# Substitutions in a minibinder against the cell filamentation protein Fic

The target was the cell filamentation protein Fic from Bacteroidota.

Target sequence: MYMNIFSEIDQLQIKIEKIRPLSEDQNLELRRYFNIGLAYSSNAIEGNTLTESETKAVIEDGLTIGGKPLKHHLEATGHHDAFNFMYSLIKKNGIIEEDIKNLHHLLYRQIEPEKAGVYRKIKVFISGSSYSLPDPKELKTLMKKFEDKYKIYDKNIHPVRLAALAHNDFVFIHPFLDGNGRIARLITNLILIHSGYPVTIIPPVLRMEYIALLEKAHENDEDYINFMAERVKQSQLEYIRMMG

Starting binder sequence: DKRVPVRTADGEETTFSEDEVERLLAEVEAGEFPDLSEAEARTLLAALRAIREDGEAVVAYGY

This is the structural model for those sequences.
């Protein structure tokens, strides 16, 4: 019998809730696992060349990887810091503009300190896109509207759909000069963990499909939303295999 | 050997003189970058026009 993806997610979430509560040690191991996995995958989507094992070595052991750019190492440690801040927000309800700026500040403070947590002042164009990004003069207003929409989550929208919509709304504002994709994925995951879902990872092998679906989402976002929901389903299955 | 003005994420920028911007605009409009898709060429034109009008712009390769 075929079910829609949200019904499958709901059934898997029931199984996850039966596994809970996890022990303190289990929660710590799961958090460490996803910290590395999200740092690796999200950075790789943006062109970082570290493997997952190299990302782990940089983050956990403080190692440098010969022949790879210093910037790639700093992206790993910056993402680690931003991820830990995201988790510190787990008890909050909703997303505010200040938290978004803090995520970007932590992501970029070692890479470009003058631009970390600061909205762009120049125009940005996405290569190959048929759509324009907002002028810098609009960013303050648009990010305030984003905050107004997501500071209290709409209970009439499935949380996984809401996370996908927030990702989409954020990347179409594109408020920072760089790092917007990584921030969008952290925002997605913040909404997911607030609602009890596991951290969700987009594998780098899916990058081309993911970008194409985001471009299509300007006109019709259902394929993009289903793509993100499938990623949540895969993370739920992984959670059950690891903890069940 | 095709040249496309791209700003890297690490902040390394290629600066252009006014003459270079006008030359690149003319080259893109003339189709001198055949490896660019139509959408990529339109993006590059929009960015070059923004550089001419505002003094700077960035082209990103992905959301």
């Amino acid at each position: 019998m075929y079910m829609n993806i949200f019904s499958e997610i709901d059934q898997l979430q029931i199984k996850i809730e039966k596994i809970r509560p996890l022990s303190e040690d289990q929660n710590l191991e799961l958090r460490r696992y996803f910290n590395i996995g999200l740092a690796y995958s999200s950075n790789a989507i943006e062109g970082n060349t570290l493997t997952e094992s190299e990302t782990k070595a940089v983050i956990e052991d403080g190692l440098t990887i010969g022949g790879k750019p210093l910037k790639h190492h700093l992206e790993a440690t910056g993402h680690h810091d931003a991820f830990n801040f995201m988790y510190s927000l787990i008890k909050k309800n909703g997303i505010i503009e200040e938290d978004i700026k803090n995520l970007h500040h932590l992501l970029y403070r070692q890479i470009e300190p003058e631009k970390a947590g600061v909205y762009r002042k120049i125009k940005v164009f996405i290569s190959g896109s048929s759509y324009s990004l907002p002028d810098p003069k609009e960013l303050k207003t648009l990010m305030k509207k984003f905050e107004d929409k997501y500071k209290i989550y709409d209970k009439n929208i499935h949380p996984v759909r809401l996370a996908a919509l927030a990702h989409n709304d954020f990347v179409f504002i594109h408020p920072f000069l760089d790092g917007n994709g990584r921030i969008a994925r952290l925002i997605t995951n913040l909404i997911l963990i607030h609602s009890g879902y596991p951290v969700t990872i987009i594998p780098p092998v899916l990058r081309m499909e993911y970008i194409a679906l985001l471009e299509k989402a300007h006109e019709n976002d259902e394929d993009y939303i289903n793509f993100m929901a499938e990623r949540v389903k895969q993370s739920q299955l992984e959670y059950i295999r690891m903890m069940g | 050997d095709k040249r496309v003005p791209v700003r890297t994420a690490d902040g390394e920028e290629t600066t252009f003189s006014e003459d270079e911007v006008e030359r690149l605009l003319a080259e893109v409009e003339a189709g001198e970058f055949p490896d660019l898709s139509e959408a990529e060429a339109r993006t590059l034109l929009a960015a070059l026009r923004a550089i001419r009008e505002d003094g700077e712009a960035v082209v990103a390769y992905g959301y």

Every structure and change in binding described here was computed, not measured.

## Round 1: Phe33 to Asp

With Phe33 changed to Asp, the binder's predicted affinity for the target rose. This loop position made no steady contact with the target as either residue, so the contacts did not explain the gain. Asp33 was carried forward.

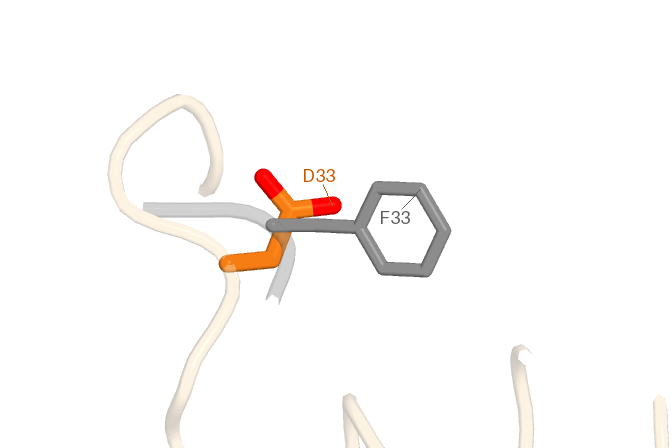
Phe33 to Asp, with the old side chain in gray and the new one in orange; target residues, blue in these close-ups, are too distant to appear here. The close-ups each come from a single predicted structure, whose polar contacts are dashed; the text follows the consensus of the predictions, so the two can differ.

## Round 2: Thr43 to Ile

The predicted change in binding for Thr43 to Ile was a large decrease. In the binder's second helix, Thr43 had rested against the target's Phe125 and Ser127 and hydrogen-bonded to the backbone of Gly128. With Ile, the complex could not be modelled reliably. Ile is larger and has no hydroxyl, so crowding or the missing hydrogen bond may have been responsible. Thr43 stayed.

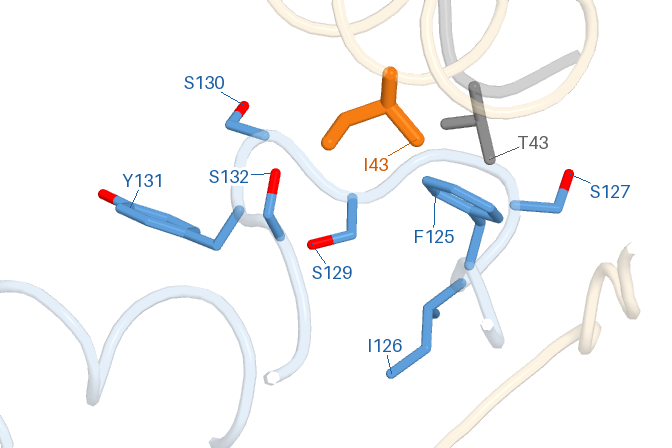
Thr43 to Ile, with target residues including Phe125, Ile126 and Ser127.

## Round 3: Gly11 to Asp

As for Gly11 to Asp, the binder ended up with weaker predicted binding. Gly11, in the second strand, had only grazed the target's Lys71. Asp brought a negative charge near the target's Glu112, suggesting repulsion, and was not kept.

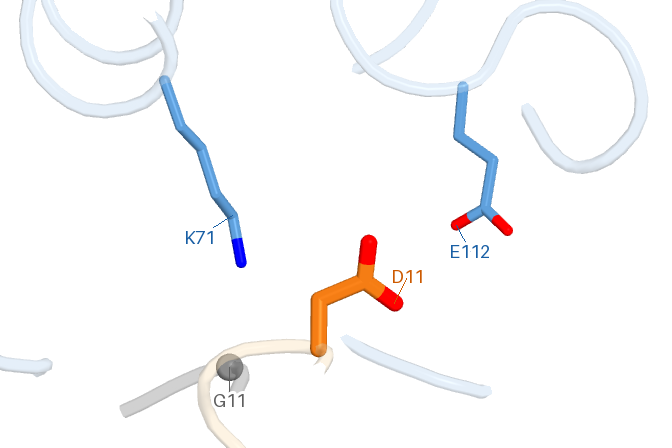
Gly11 to Asp, with the target's Lys71 and Glu112.

## Round 4: Asp54 to Asn

When Asp54 became Asn, computed affinity fell. Asp54, in the second helix, had formed a salt bridge with the target's Lys123, which Asn hardly reached. Because Asn is similar in size but neutral, the charge was probably what mattered. Asp54 remained.

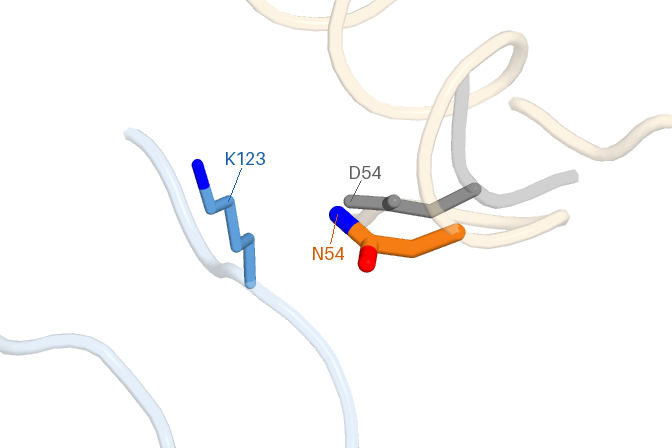
Asp54 to Asn, with the target's Lys123.

## Round 5: Arg7 to Tyr

For Arg7 to Tyr, the modelled change in binding was a decrease. Arg7, in the first strand, had sat near the target's Lys115, another positive charge. Tyr removed that apparent repulsion but only brushed the target's Ile122. These contacts offered no clear reason for the loss, and Arg7 was retained.

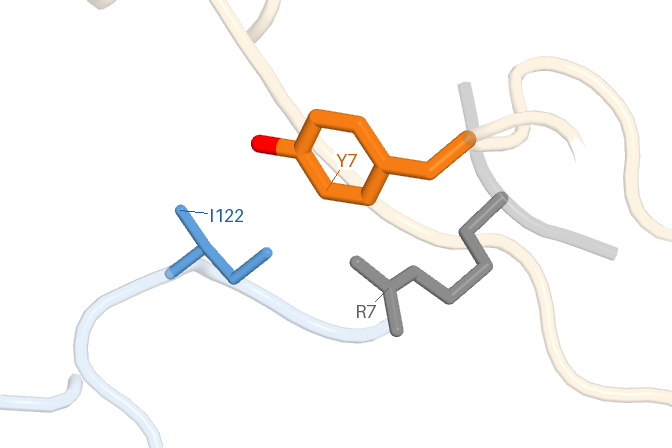
Arg7 to Tyr, with the target's Ile122 and the old binder overlaid on the new pose.

## Round 6: Thr43 to His

Changing Thr43 to His left the binder with much weaker predicted binding. No trustworthy pose emerged to replace Thr's fit against the target's Phe125, Ser127 and Gly128. His can form hydrogen bonds, yet it fared as poorly as Ile, suggesting that this spot needed Thr's small size or the exact placement of its hydroxyl. His was discarded.

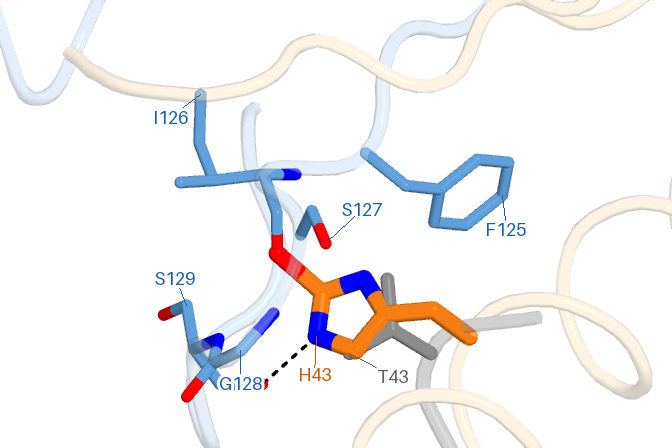
Thr43 to His, with the target's Phe125 through Ser129.

## Round 7: Glu56 to Leu

With Glu56 changed to Leu, expected affinity dropped sharply. Glu56, in the loop before the third strand, had lain against the target's Ile122. Leu might seem a natural partner for that hydrophobic residue, but the model could no longer place the binder with confidence. The old contact did not explain why, and Glu56 stayed.

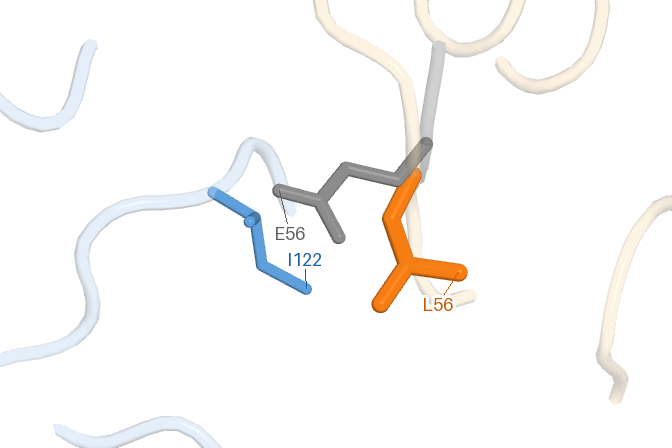
Glu56 to Leu, with the target's Ile122.

## Round 8: Glu40 to Gln

The computed change in binding for Glu40 to Gln was an increase. Both side chains, on the second helix, only skimmed the target's Ser127 and Gly128. Elsewhere, the binder's Ala57 gained packing against the target's Lys123, and its Tyr63 gained a backbone hydrogen bond with the target's Gly181. Removing the charge may have let the binder settle differently, though the link was indirect. Gln40 joined Asp33 in the best design so far.

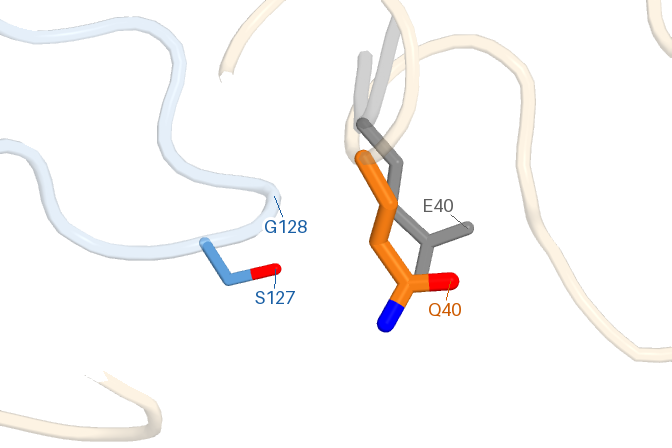
Glu40 to Gln, with the target's Ser127 and Gly128.

## Round 9: Asp10 to Arg

As for Asp10 to Arg, the binder was predicted to bind less well. The backbone of Asp10, in a loop, had hydrogen-bonded to the target's Lys71, whereas Arg made only glancing contact with the target's Glu46 and Gly47.

The binder's Arg7 now sat near the like charge of Lys71, its Val58 traded the target's Val124 for Leu177, and the contacts gained in round 8 disappeared. Reversing the charge near a lysine plausibly shifted the pose. Asp10 was kept.

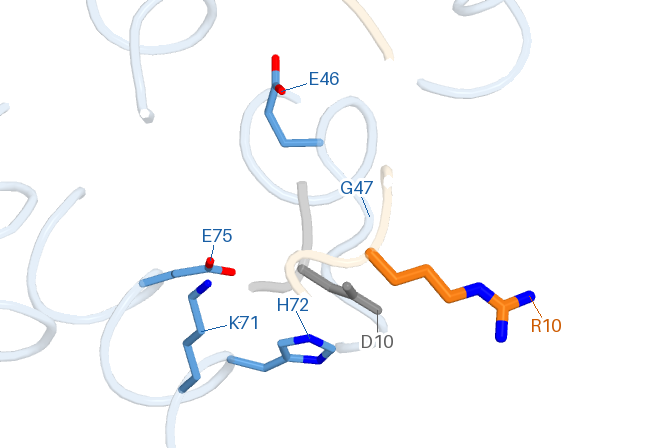
Asp10 to Arg, with target residues including Glu46, Gly47 and Lys71.

## Round 10: Val59 to Ala

When Val59 became Ala, predicted affinity fell steeply. Val59 had packed against the target's Ser127 from the third strand, between binder residues that paired with the target's backbone. The Ala variant gave no dependable pose. Ala offers less surface and favors strands less than Val, so it may have undermined that pairing. Val59 remained.

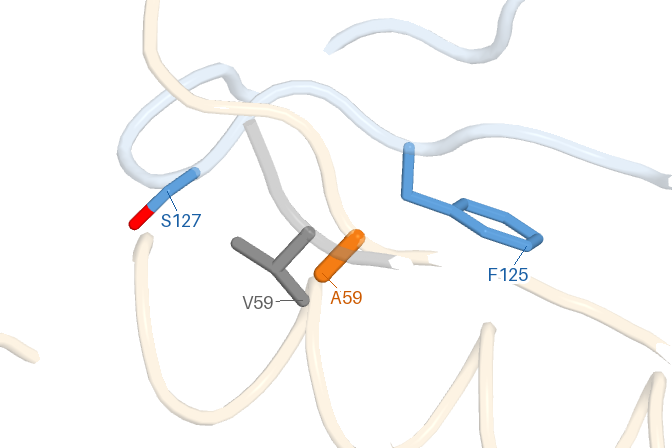
Val59 to Ala, with the target's Phe125 and Ser127.

## Round 11: Ala9 to Arg

For Ala9 to Arg, the predicted change in binding was a decrease. Ala9, in a loop, had lightly touched the target's Glu46 and Gly47. Arg instead lay against the target's Arg207, bringing positive charges together.

The binder's Glu53 gained a salt bridge with the target's Lys123, but Val58 again swapped the target's Val124 for Leu177, and the round 8 contacts were lost. Repulsion and the shifted fit probably outweighed the additions, and the substitution was dropped.

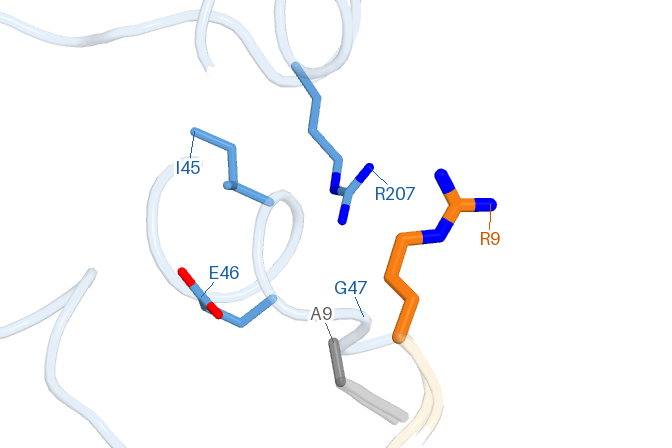
Ala9 to Arg, with the target's Ile45, Glu46, Gly47 and Arg207 and the old binder overlaid on the new pose.

## Round 12: Gly62 to Ala

Changing Gly62 to Ala left the binder with much stronger predicted binding. Gly62, in the final loop, had scarcely met the target's Ile126 and His174. Ala's methyl group packed against Ile211 on a target helix, a good hydrophobic match, and may also have stiffened the loop.

The binder's Arg7 gave up a salt bridge it had by then with the target's Glu112, instead packing against Asp178 and hydrogen-bonding to the backbone of Leu177. The backbone of the binder's Ala9 gained a hydrogen bond to the target's Arg207, while Tyr63 lost its bond with the target's Gly181. The benefit may therefore have extended beyond the methyl itself. Ala62 was carried forward with Asp33 and Gln40.

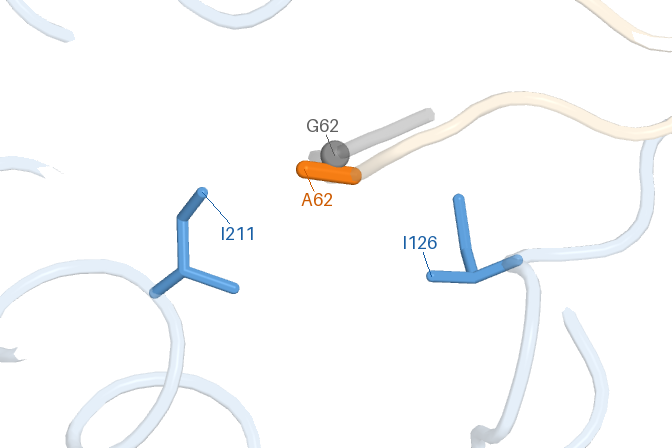
Gly62 to Ala, with the target's Ile126 and Ile211.

## Round 13: Val58 to Ala

With Val58 changed to Ala, modelled affinity declined greatly. Ala preserved the third strand's backbone hydrogen bonds with the target's Lys123 and Phe125 but lost Val's packing against Ile122 and Val124. The binder's Arg7 and Ala9 also lost their hydrogen bonds, and Ala57 its contact with Lys123. Backbone pairing apparently needed hydrophobic support, so Val58 stayed.

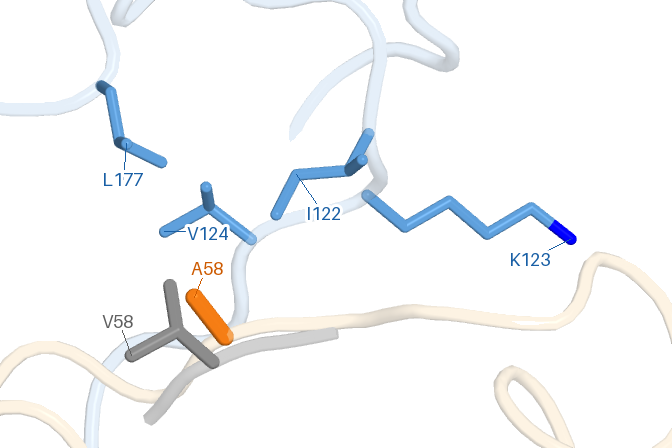
Val58 to Ala, with the target's Ile122, Lys123, Val124 and Leu177.

## Round 14: Asp54 to Glu

The computed change in binding for Asp54 to Glu was essentially none. Glu kept the salt bridge with the target's Lys123 and added packing against it, but also approached the target's negatively charged Asp135. Those effects may have cancelled. Together with the Asn result, this suggested that charge mattered more than length. Asp54 was retained.

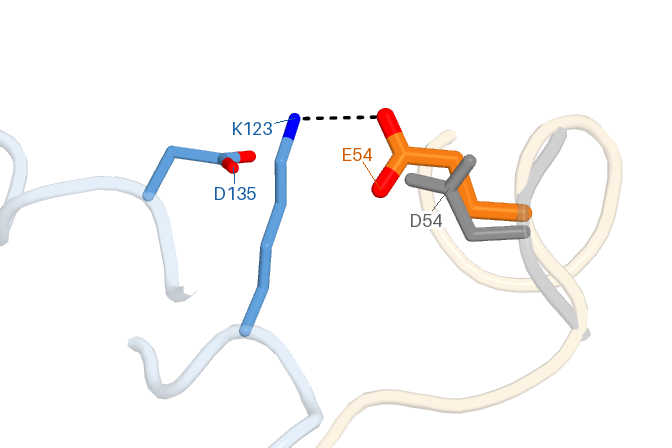
Asp54 to Glu, with the target's Lys123 and Asp135.

## Round 15: Ala9 to Glu

As for Ala9 to Glu, the binder was expected to bind about as well as before. Glu preserved the backbone hydrogen bond to the target's Arg207 and added a salt bridge with it. The cost of pulling charged groups out of water can offset such a bridge, which may have happened here. Ala9 stayed.

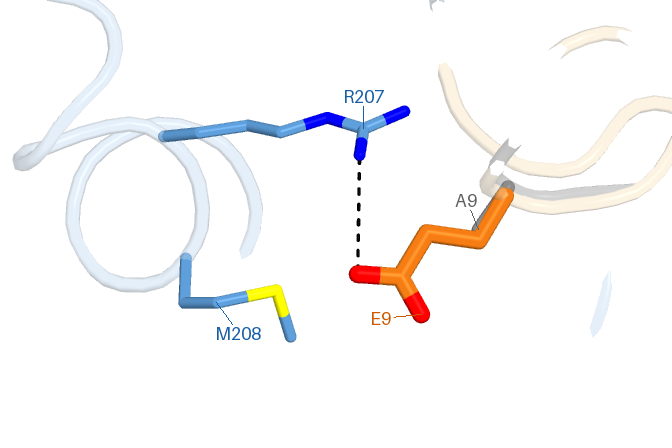
Ala9 to Glu, with the target's Arg207 and Met208.

## Round 16: Arg7 to Phe

When Arg7 became Phe, predicted affinity fell a long way. Arg7 had hydrogen-bonded to the backbone of the target's Leu177 and both packed and formed a salt bridge with Asp178. Phe, lacking charge and side-chain hydrogen-bond donors, found no lasting contact.

The binder's Val58 picked up Leu177, but its Ala9 and Tyr61 lost their contacts with the target's Arg207, and Ala57 lost Lys123. Arg7 seemed to help anchor this pose, and it was kept.

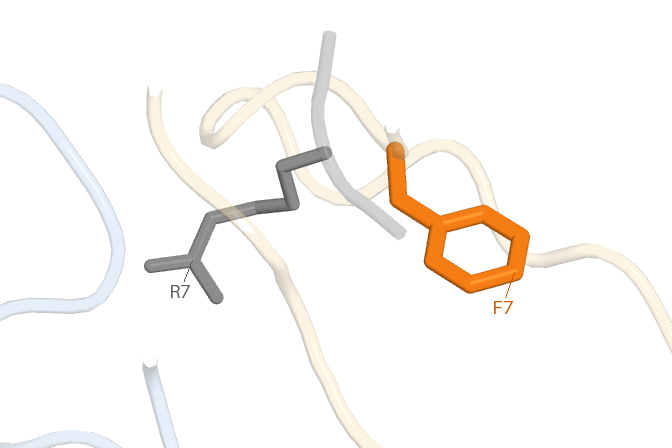
Arg7 to Phe, with the old binder overlaid on the new pose and no target residue near enough to show.

## The final design

The best design overall combined Phe33 to Asp, Glu40 to Gln and Gly62 to Ala. It was predicted to bind far better than the starting design, with a confidently modelled interface.

Final binder sequence: DKRVPVRTADGEETTFSEDEVERLLAEVEAGEDPDLSEAQARTLLAALRAIREDGEAVVAYAY

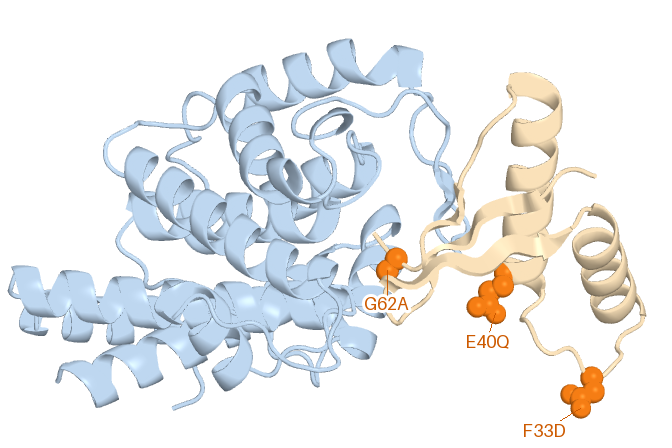
The final complex, with the target in pale blue, the binder in pale orange and the substituted side chains Asp33, Gln40 and Ala62 as orange spheres.

## What this target wants from a binder

The predictions favor a binder strand that pairs with the target's backbone at Lys123, Phe125 and Ser127 through Val58 and Ala60, with valine-sized side chains at 58 and 59. Alongside it, the binder's second helix covers Phe125 with Ala46, Ala47, Ala50 and a small, hydrogen-bonding Thr43.

At the binder's tail, they favor Ala over Gly at 62, against the target's Ile211. The binder's Tyr63 packs among the target's Ile126, Leu133, Val171, Phe172 and Leu214 and hydrogen-bonds to Ser129, Glu215 and His218, though no substitution tested its contribution.

For charged partners, the predictions favor Arg at binder position 7, facing the target's Asp178, and an acidic residue at 54, facing Lys123. They also prefer Asp33 and Gln40, for reasons the contacts leave unclear. They disfavor aromatic residues at 7, Arg at 9 or 10, Asp at 11, bulkier residues at 43, Asn at 54, Leu at 56, and trimming either valine of the pairing strand.